A binder at this site on the bacterial glutathione-dependent formaldehyde-activating enzyme (GFA) had to suit a chemically mixed surface. Nonpolar side chains lay among histidines, serines and charged groups, so covering the greasy parts risked taking water from polar neighbours that would then need other partners.

Target sequence: MRYVGSCLCGKVTFEVVGDFEHFYLCHCEHCRKDTGSAHAANLFSSSASLNWLSGESLVKVFDYKSSGHIKSFCTDCGSALPNIQMEGKLIVVPAGCLDVDVPLRPQGHIFCANRANWDDSLESVPGFDQLPE

Starting nanobody (VHH) sequence: EVQLVESGGGLVQPGRSLTLSCAASGFTVSNYVMTWYRQAPGKQRELVAFIWLQIIVYADSVKGRFTISRDNAKNSIYLQMNSLRPEDTALYYCAARLFSPGIPAEEGHYWGQGTQVTVSS

Computed backbone of the complex, before any changes:
Amino acid sequence: MRYVGSCLCGKVTFEVVGDFEHFYLCHCEHCRKDTGSAHAANLFSSSASLNWLSGESLVKVFDYKSSGHIKSFCTDCGSALPNIQMEGKLIVVPAGCLDVDVPLRPQGHIFCANRANWDDSLESVPGFDQLPE
Amino acid sequence: EVQLVESGGGLVQPGRSLTLSCAASGFTVSNYVMTWYRQAPGKQRELVAFIWLQIIVYADSVKGRFTISRDNAKNSIYLQMNSLRPEDTALYYCAARLFSPGIPAEEGHYWGQGTQVTVSS
């Protein structure tokens, strides 16, 4: 399987070749601060390869070493990009940076004890096809 | 409070087997990336194996000889080491790590004190 992705500004492009083994939605405080949102949505693979197709020099890795939190992002637009952990043995891909569909559904929400107060029961909040009137 | 306690090390002859254990308290092992590391004197720390969810990965130097496993009921991980070689001599220690933890570092990355494995004739 080949999955292509990019940063928001398009200057960084990449491919992941192989299979994703897990998909989790993480509600921990670091993931909420990292994304500015209710949770991070991460795909994991121990067998796939990550290849940068363009813009690799714009990829910065922030390693919050006191916590074990790692964020890769484009220095020009700030959007999240894949990172490599466990000394190269594990690839972590923010699902939102992929430009193609993935066959996996999230297996679960993790660290729900750290949820923001507004994260509860989001599926019951009204949906609009566009902006509300 | 978090503790990781390794056991099972010792002096063995080449070709023999050992089983290392790492008992965890203060957290649930199934929620963490559980890793065995080793370090020989004067050498860099080496990742030996890790287990996370259903993912198991080995260093090339131990693949086929070592097996990592997890027992959630005992909140422990193990390293079965077969066909031991003098090159496997090192201090072996377990570590626990969250990916993208939502809490401070002391809860996100923990190390055991280690157990010595010496392989010599």

All structures and binding changes described here were computed, and none was measured. Residues are numbered sequentially along each chain, without an antibody numbering scheme. Each mutant was compared with the working design, the best sequence up to that point.

## Ile55→Tyr + Phe99→Met + Ser100→Met

In the binder's CDR2, Ile55 rested against target His22 and Leu90. In CDR3, Phe99 lay against target Gln85 and Leu90, while Ser100 grazed target Gly68, His69 and a cluster of cysteines. This triple mutant was predicted to bind far worse and was dropped. It could not be placed reliably on the target, so no contacts explained the loss, and no single mutation could be blamed.

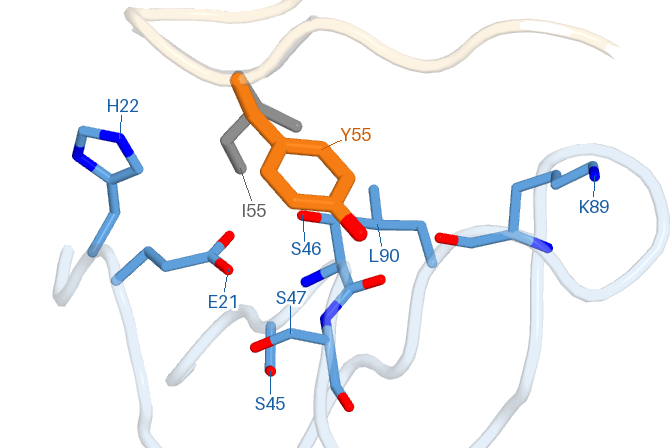
Ile55→Tyr is overlaid on the earlier pose, with the old side chain gray, the new one orange, and target residues including His22 and Leu90 blue. Throughout, dashed lines are the polar contacts of just the one model drawn; a bond that most other predictions lack is treated as absent in the text.

## Trp52→Ile + Leu53→His + Phe99→Asn

CDR2's Trp52 covered target Phe44 and Leu90, its neighbour Leu53 met target Tyr24, and CDR3's Phe99 touched target Gln85 and Leu90. With all three replaced, the binder's modelled hold loosened greatly, and the working design stayed. No trustworthy bound arrangement emerged. Removing so much nonpolar surface plausibly left the target's hydrophobic patch poorly covered, although the individual effects were not separated.

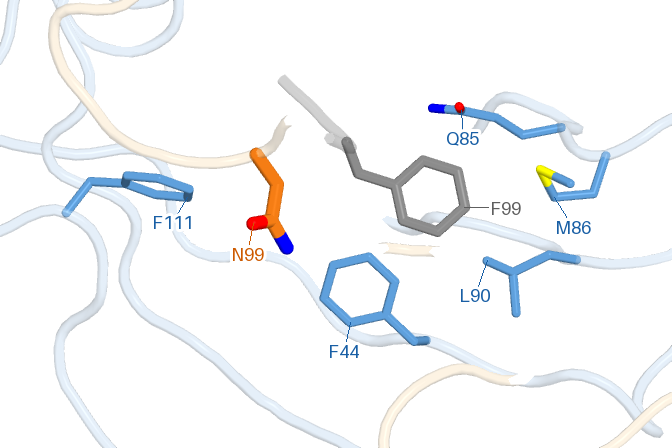
Phe99→Asn is overlaid on the earlier pose beside target Phe44, Gln85 and Leu90.

## Gly102→Phe

Gly102 in CDR3 only brushed target Cys28, Glu29 and His30. For the phenylalanine mutant, expected binding was on par with the working design's, and it was not kept. The new residue lay against target Glu29 and His30, and its backbone hydrogen-bonded to that histidine. Among other shifts, binder Arg97 lost its hydrogen bond to the backbone of target Gly68, so gains and losses may have cancelled.

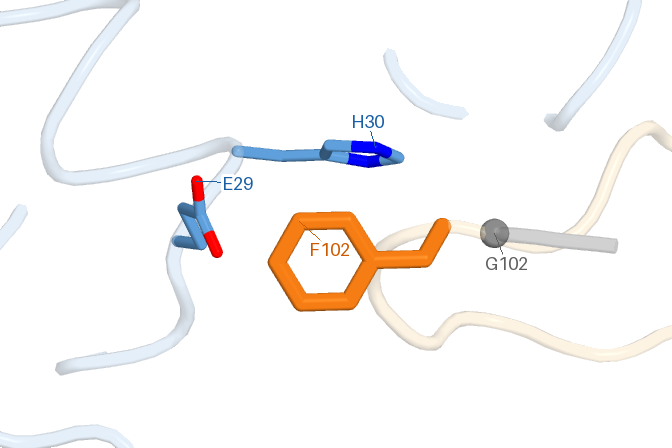
Gly102→Phe is shown by target Glu29 and His30, with the old binder overlaid on the new pose.

## Tyr58→Asn + Ala59→Arg + Gly102→Ala

Tyr58 and Ala59 in CDR2 had only glancing contact with target Lys89, as CDR3's Gly102 did with target Cys28 through His30. The mutant was predicted to bind about as well and was set aside. Binder Asn58 and Ala102 remained marginal contacts, and Arg59 found no lasting partner, suggesting that these positions contributed little in this pose.

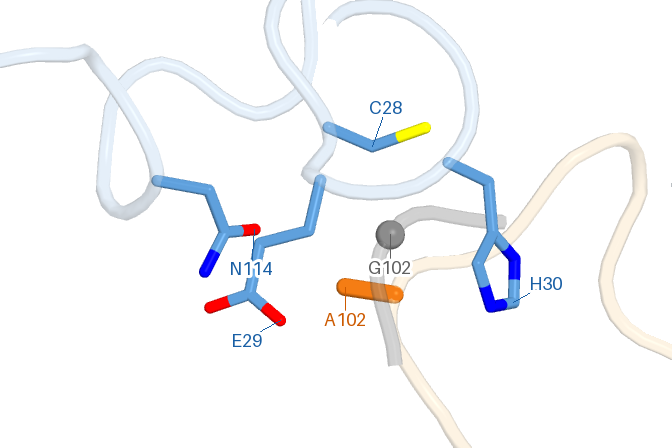
Gly102→Ala is shown with target Cys28, Glu29, His30 and Asn114.

## Ala105→Tyr

CDR3's Ala105 skimmed the target loop at Ser66 and Ser67. With tyrosine there, the computed hold stayed much the same, and alanine was retained. The ring made no consistent contact with the target, which probably explained why its extra surface added nothing. Binder Arg97 again lost its bond to target Gly68, at no evident cost.

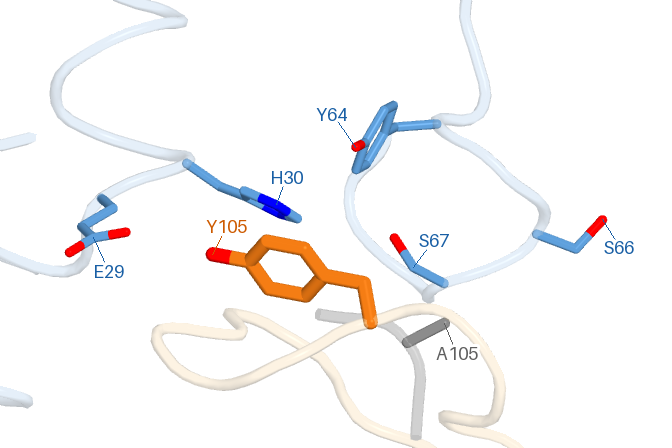
Ala105→Tyr is shown with target Tyr64, Ser66 and Ser67.

## Gln54→Thr

Gln54 in CDR2 leaned on His22, in a target strand. For the threonine mutant, binding was expected to be stronger, and it became the working design. Thr54 kept that contact and added a hydrogen bond to the same histidine. Threonine holds its hydroxyl close to the backbone, so it likely offered a well-placed polar partner with less flexibility to lose than glutamine.

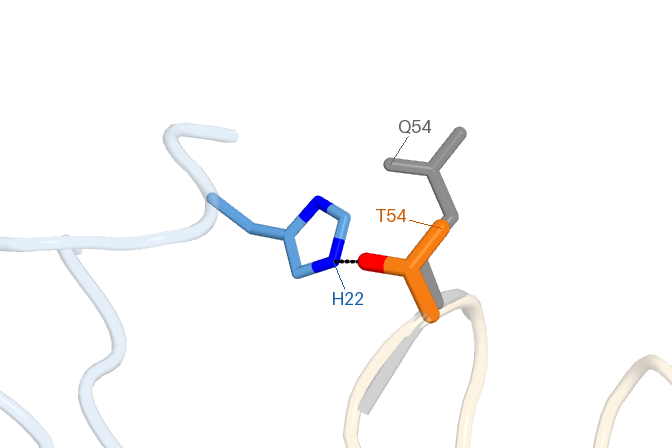
Gln54→Thr is shown beside target His22.

## Val33→Ile + Phe99→Leu + Ile103→Thr

Val33 in CDR1 touched target Met86. In CDR3, Phe99 sat against target Gln85 and Leu90, and Ile103 grazed target His30, Ser66 and Ser67. The mutant was predicted to bind better, and all three mutations were carried forward.

Ile33 stayed on target Met86, Leu99 now met target Phe44, and Thr103 lightly touched target Glu29, His30 and Asn114. Elsewhere in CDR3, Pro104 reached target Glu29, and the backbone hydrogen bond with target Ser66 passed from binder Ala105 to Gly108. The loop may have settled into a better fit, but the gain could be credited only to the set.

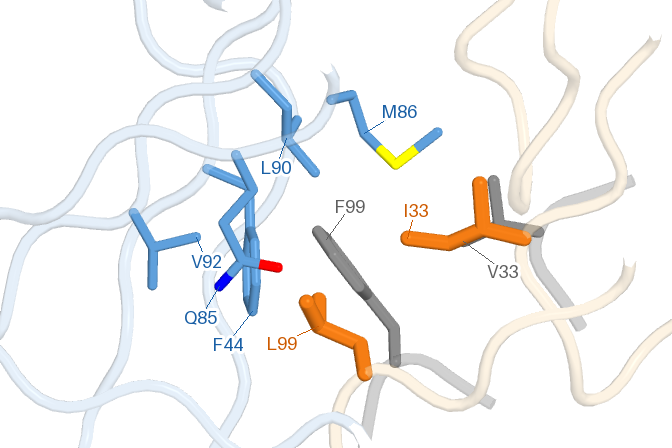
Phe99→Leu and Val33→Ile are shown with target Phe44, Gln85, Met86 and Leu90.

## Pro101→Val

Pro101 in CDR3 nestled against target His30 and Ser67. With valine present, the modelled hold was essentially unchanged, and proline stayed. Val101 kept the histidine contact but not the serine one, which suggested that a compact nonpolar side chain was enough and that the proline ring was dispensable.

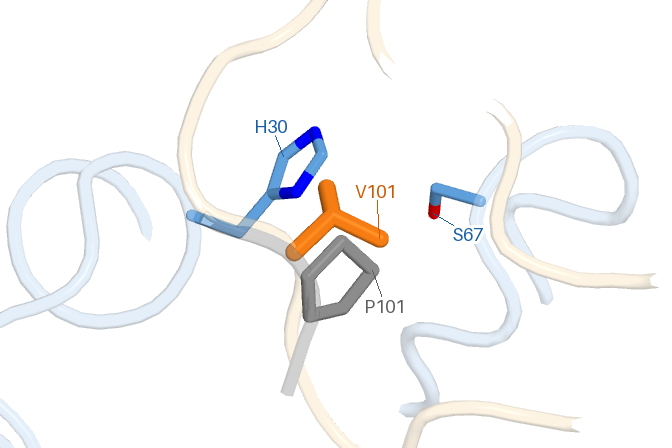
Pro101→Val is shown with target His30 and Ser67.

## Pro104→Leu

CDR3's Pro104 lay on Glu29 and His30, in a target helix. For the leucine mutant, expected binding was stronger than the working design's, and the mutation was adopted. Leu104 kept both contacts, extended to target Lys33 and made a backbone hydrogen bond to target Glu29. Proline lacks an amide hydrogen, so leucine may have helped both by supplying a donor and by reaching further along the helix. Binder Trp52, Leu99 and Ser100 also gained contacts with target Leu90, Gln85 and His30, respectively, while Gly108 lost its bond to target Ser66.

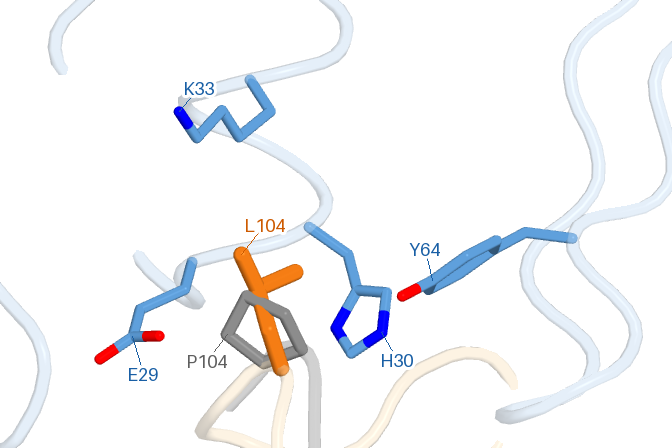
Pro104→Leu is shown with target Glu29, His30 and Lys33.

## Gly102→Val

By now, CDR3's Gly102 was hydrogen-bonding through its backbone to target Asn114 and to the backbone of target Glu29. The valine mutant was predicted to bind worse and was dropped. Val102 kept the Glu29 bond and pressed against target Phe111 and Asn114, but the Asn114 bond was gone. Phenylalanine and alanine had been tolerated when this position was loosely engaged, so the more closely seated loop may have had trouble accommodating a β-branched residue.

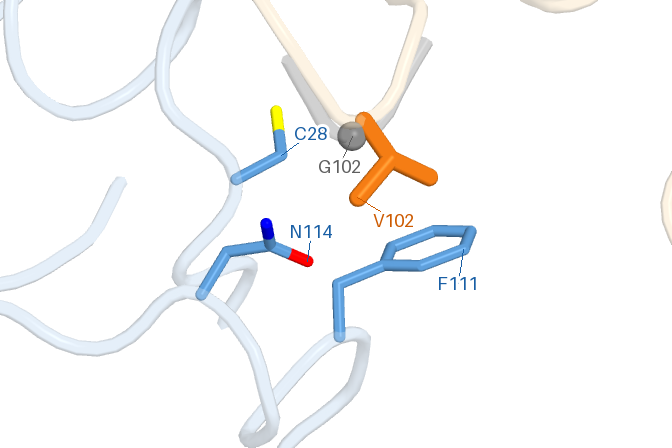
Gly102→Val is shown with target Cys28, Phe111 and Asn114.

## Leu98→Trp

Leu98 in CDR3 rested on Phe111, in a target loop. With tryptophan in its place, the predicted hold loosened, so leucine was kept. Trp98 still met the same phenylalanine, but binder Trp52 parted from target Leu90, and binder Ser100 from target His30. The larger ring apparently disturbed the fit elsewhere without finding another partner.

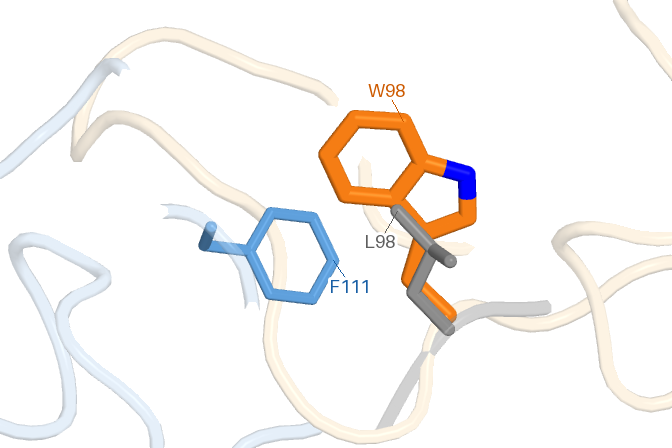
Leu98→Trp is shown beside target Phe111.

## Ser100→Leu

CDR3's Ser100 touched target His30 and His69 and hydrogen-bonded to the latter. For the leucine mutant, expected binding was weaker, and serine stayed. Leu100 contacted target Phe44 instead. Although binder Pro101 and Gly108 picked up interactions, Trp52 and Leu99 each lost contact surface, and Gly102 lost its bond to target Asn114. A small hydroxyl side chain probably suited the histidines better than a bulky hydrocarbon unable to bond to them.

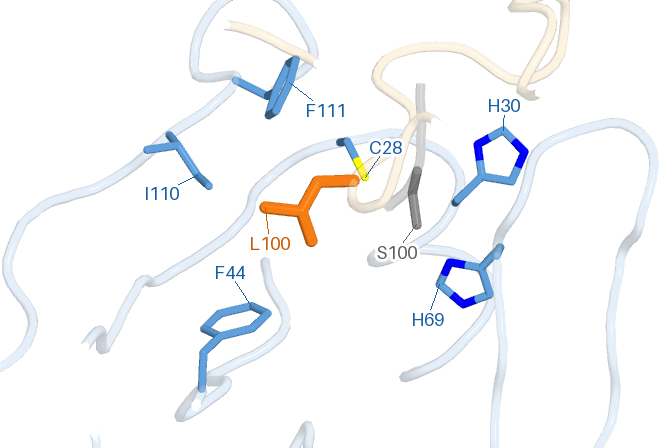
Ser100→Leu is shown with target His30, Phe44 and His69.

## Gly108→Leu

Gly108, late in CDR3, made only faint contact with target Ser67. The leucine mutant was predicted to bind far worse and was discarded. Leu108 lay against target Tyr64 and Ser67, but binder Ser100 lost its contact with target His30 and its bond to target His69, and binder Trp52 left target Leu90. Glycine may have provided clearance or a backbone shape that the rest of the loop depended on.

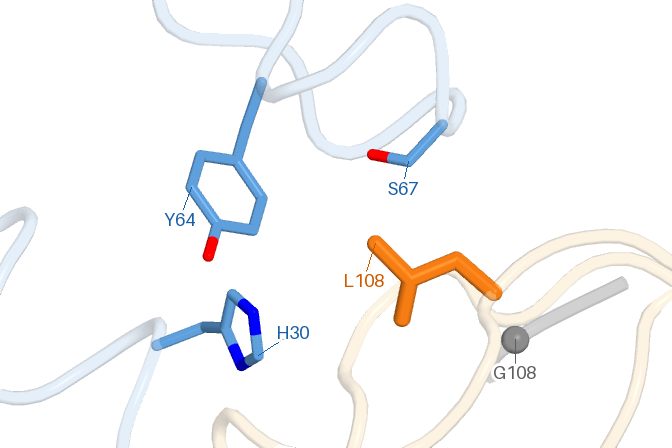
Gly108→Leu is shown with target His30, Tyr64 and Ser67.

## Val57→Lys

Val57 in CDR2 lay alongside target Lys89. With lysine there, the computed hold remained about the same, and the working design was unchanged. Lys57 kept that contact, touched target Ser46 and hydrogen-bonded to its backbone. Binder Leu47 and Tyr58 also engaged target Lys89, while Leu99 left target Gln85. The additions may have been offset by the cost of ordering a long side chain near a like charge.

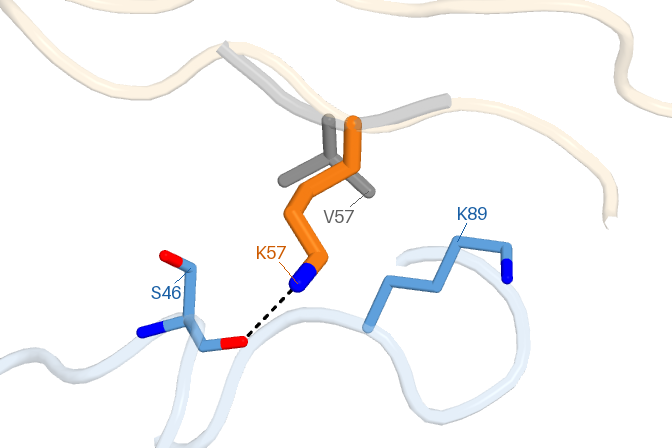
Val57→Lys is shown with target Ser46 and Lys89.

## Val57→Asp + Tyr58→Gln + Ser100→Gln

In CDR2, Val57 contacted target Lys89 and Tyr58 grazed it, while CDR3's Ser100 engaged target His30 and His69. For this mutant, expected binding was far weaker, and it was not kept. Target Lys89 still met binder Asp57, and gained a hydrogen bond with the backbone of binder Gln58 and a salt bridge with binder Asp60. Gln100, however, traded the histidines for target Cys26 and Cys31, and binder Trp52, Leu99 and Gly102 lost the same interactions as with Ser100→Leu. That resemblance pointed to position 100, though the CDR2 mutations could also have contributed.

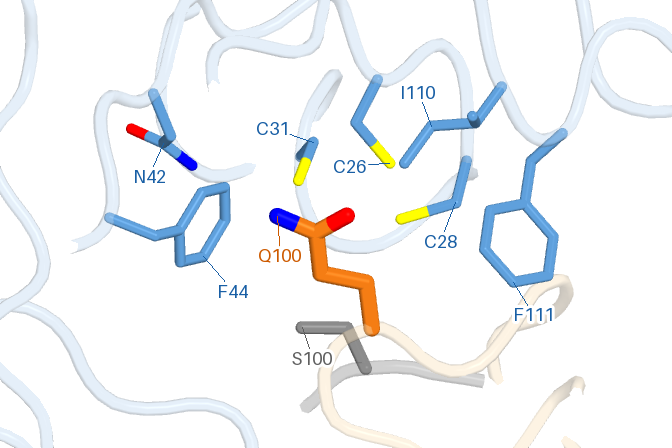
Ser100→Gln is shown with target Cys26, Cys28 and Cys31.

## The resulting design

The best design carried Val33→Ile + Gln54→Thr + Phe99→Leu + Ile103→Thr + Pro104→Leu and was predicted to bind far better than the start, with a confidently modelled interface.

Final sequence: EVQLVESGGGLVQPGRSLTLSCAASGFTVSNYIMTWYRQAPGKQRELVAFIWLTIIVYADSVKGRFTISRDNAKNSIYLQMNSLRPEDTALYYCAARLLSPGTLAEEGHYWGQGTQVTVSS

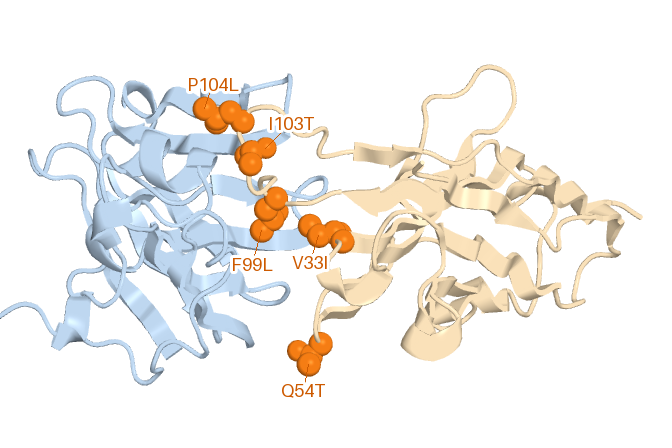
The whole final complex is shown with the target pale blue, the binder pale orange, and side chains that differ from the start as orange spheres.

The predictions favored nonpolar cover for the target's hydrophobic residues: binder Ile33, Leu47 and Phe50 on target Met86, Trp52 on target Phe44 and Leu90, Leu53 on target Tyr24, Leu99 on target Phe44, and Leu98 on target Phe111. Most of these assignments rested on modelled contacts or combined mutations. Single mutations gave firmer support for small hydroxyl side chains beside the histidines, with binder Thr54 at target His22 and Ser100 at target His69. They also favored leucine at binder position 104, where a free backbone amide and a longer side chain appeared to suit the target helix.

Binder positions 57, 58, 59, 101 and 105 each tolerated a substitution without predicted benefit. The predictions argued against enlarging Leu98 or Ser100, against replacing Gly108 or the closely seated Gly102 with branched side chains, and against changing several central hydrophobic contacts at once. Above all, they favored preserving the fit and hydrogen bonds of CDR3 over adding contacts at their expense.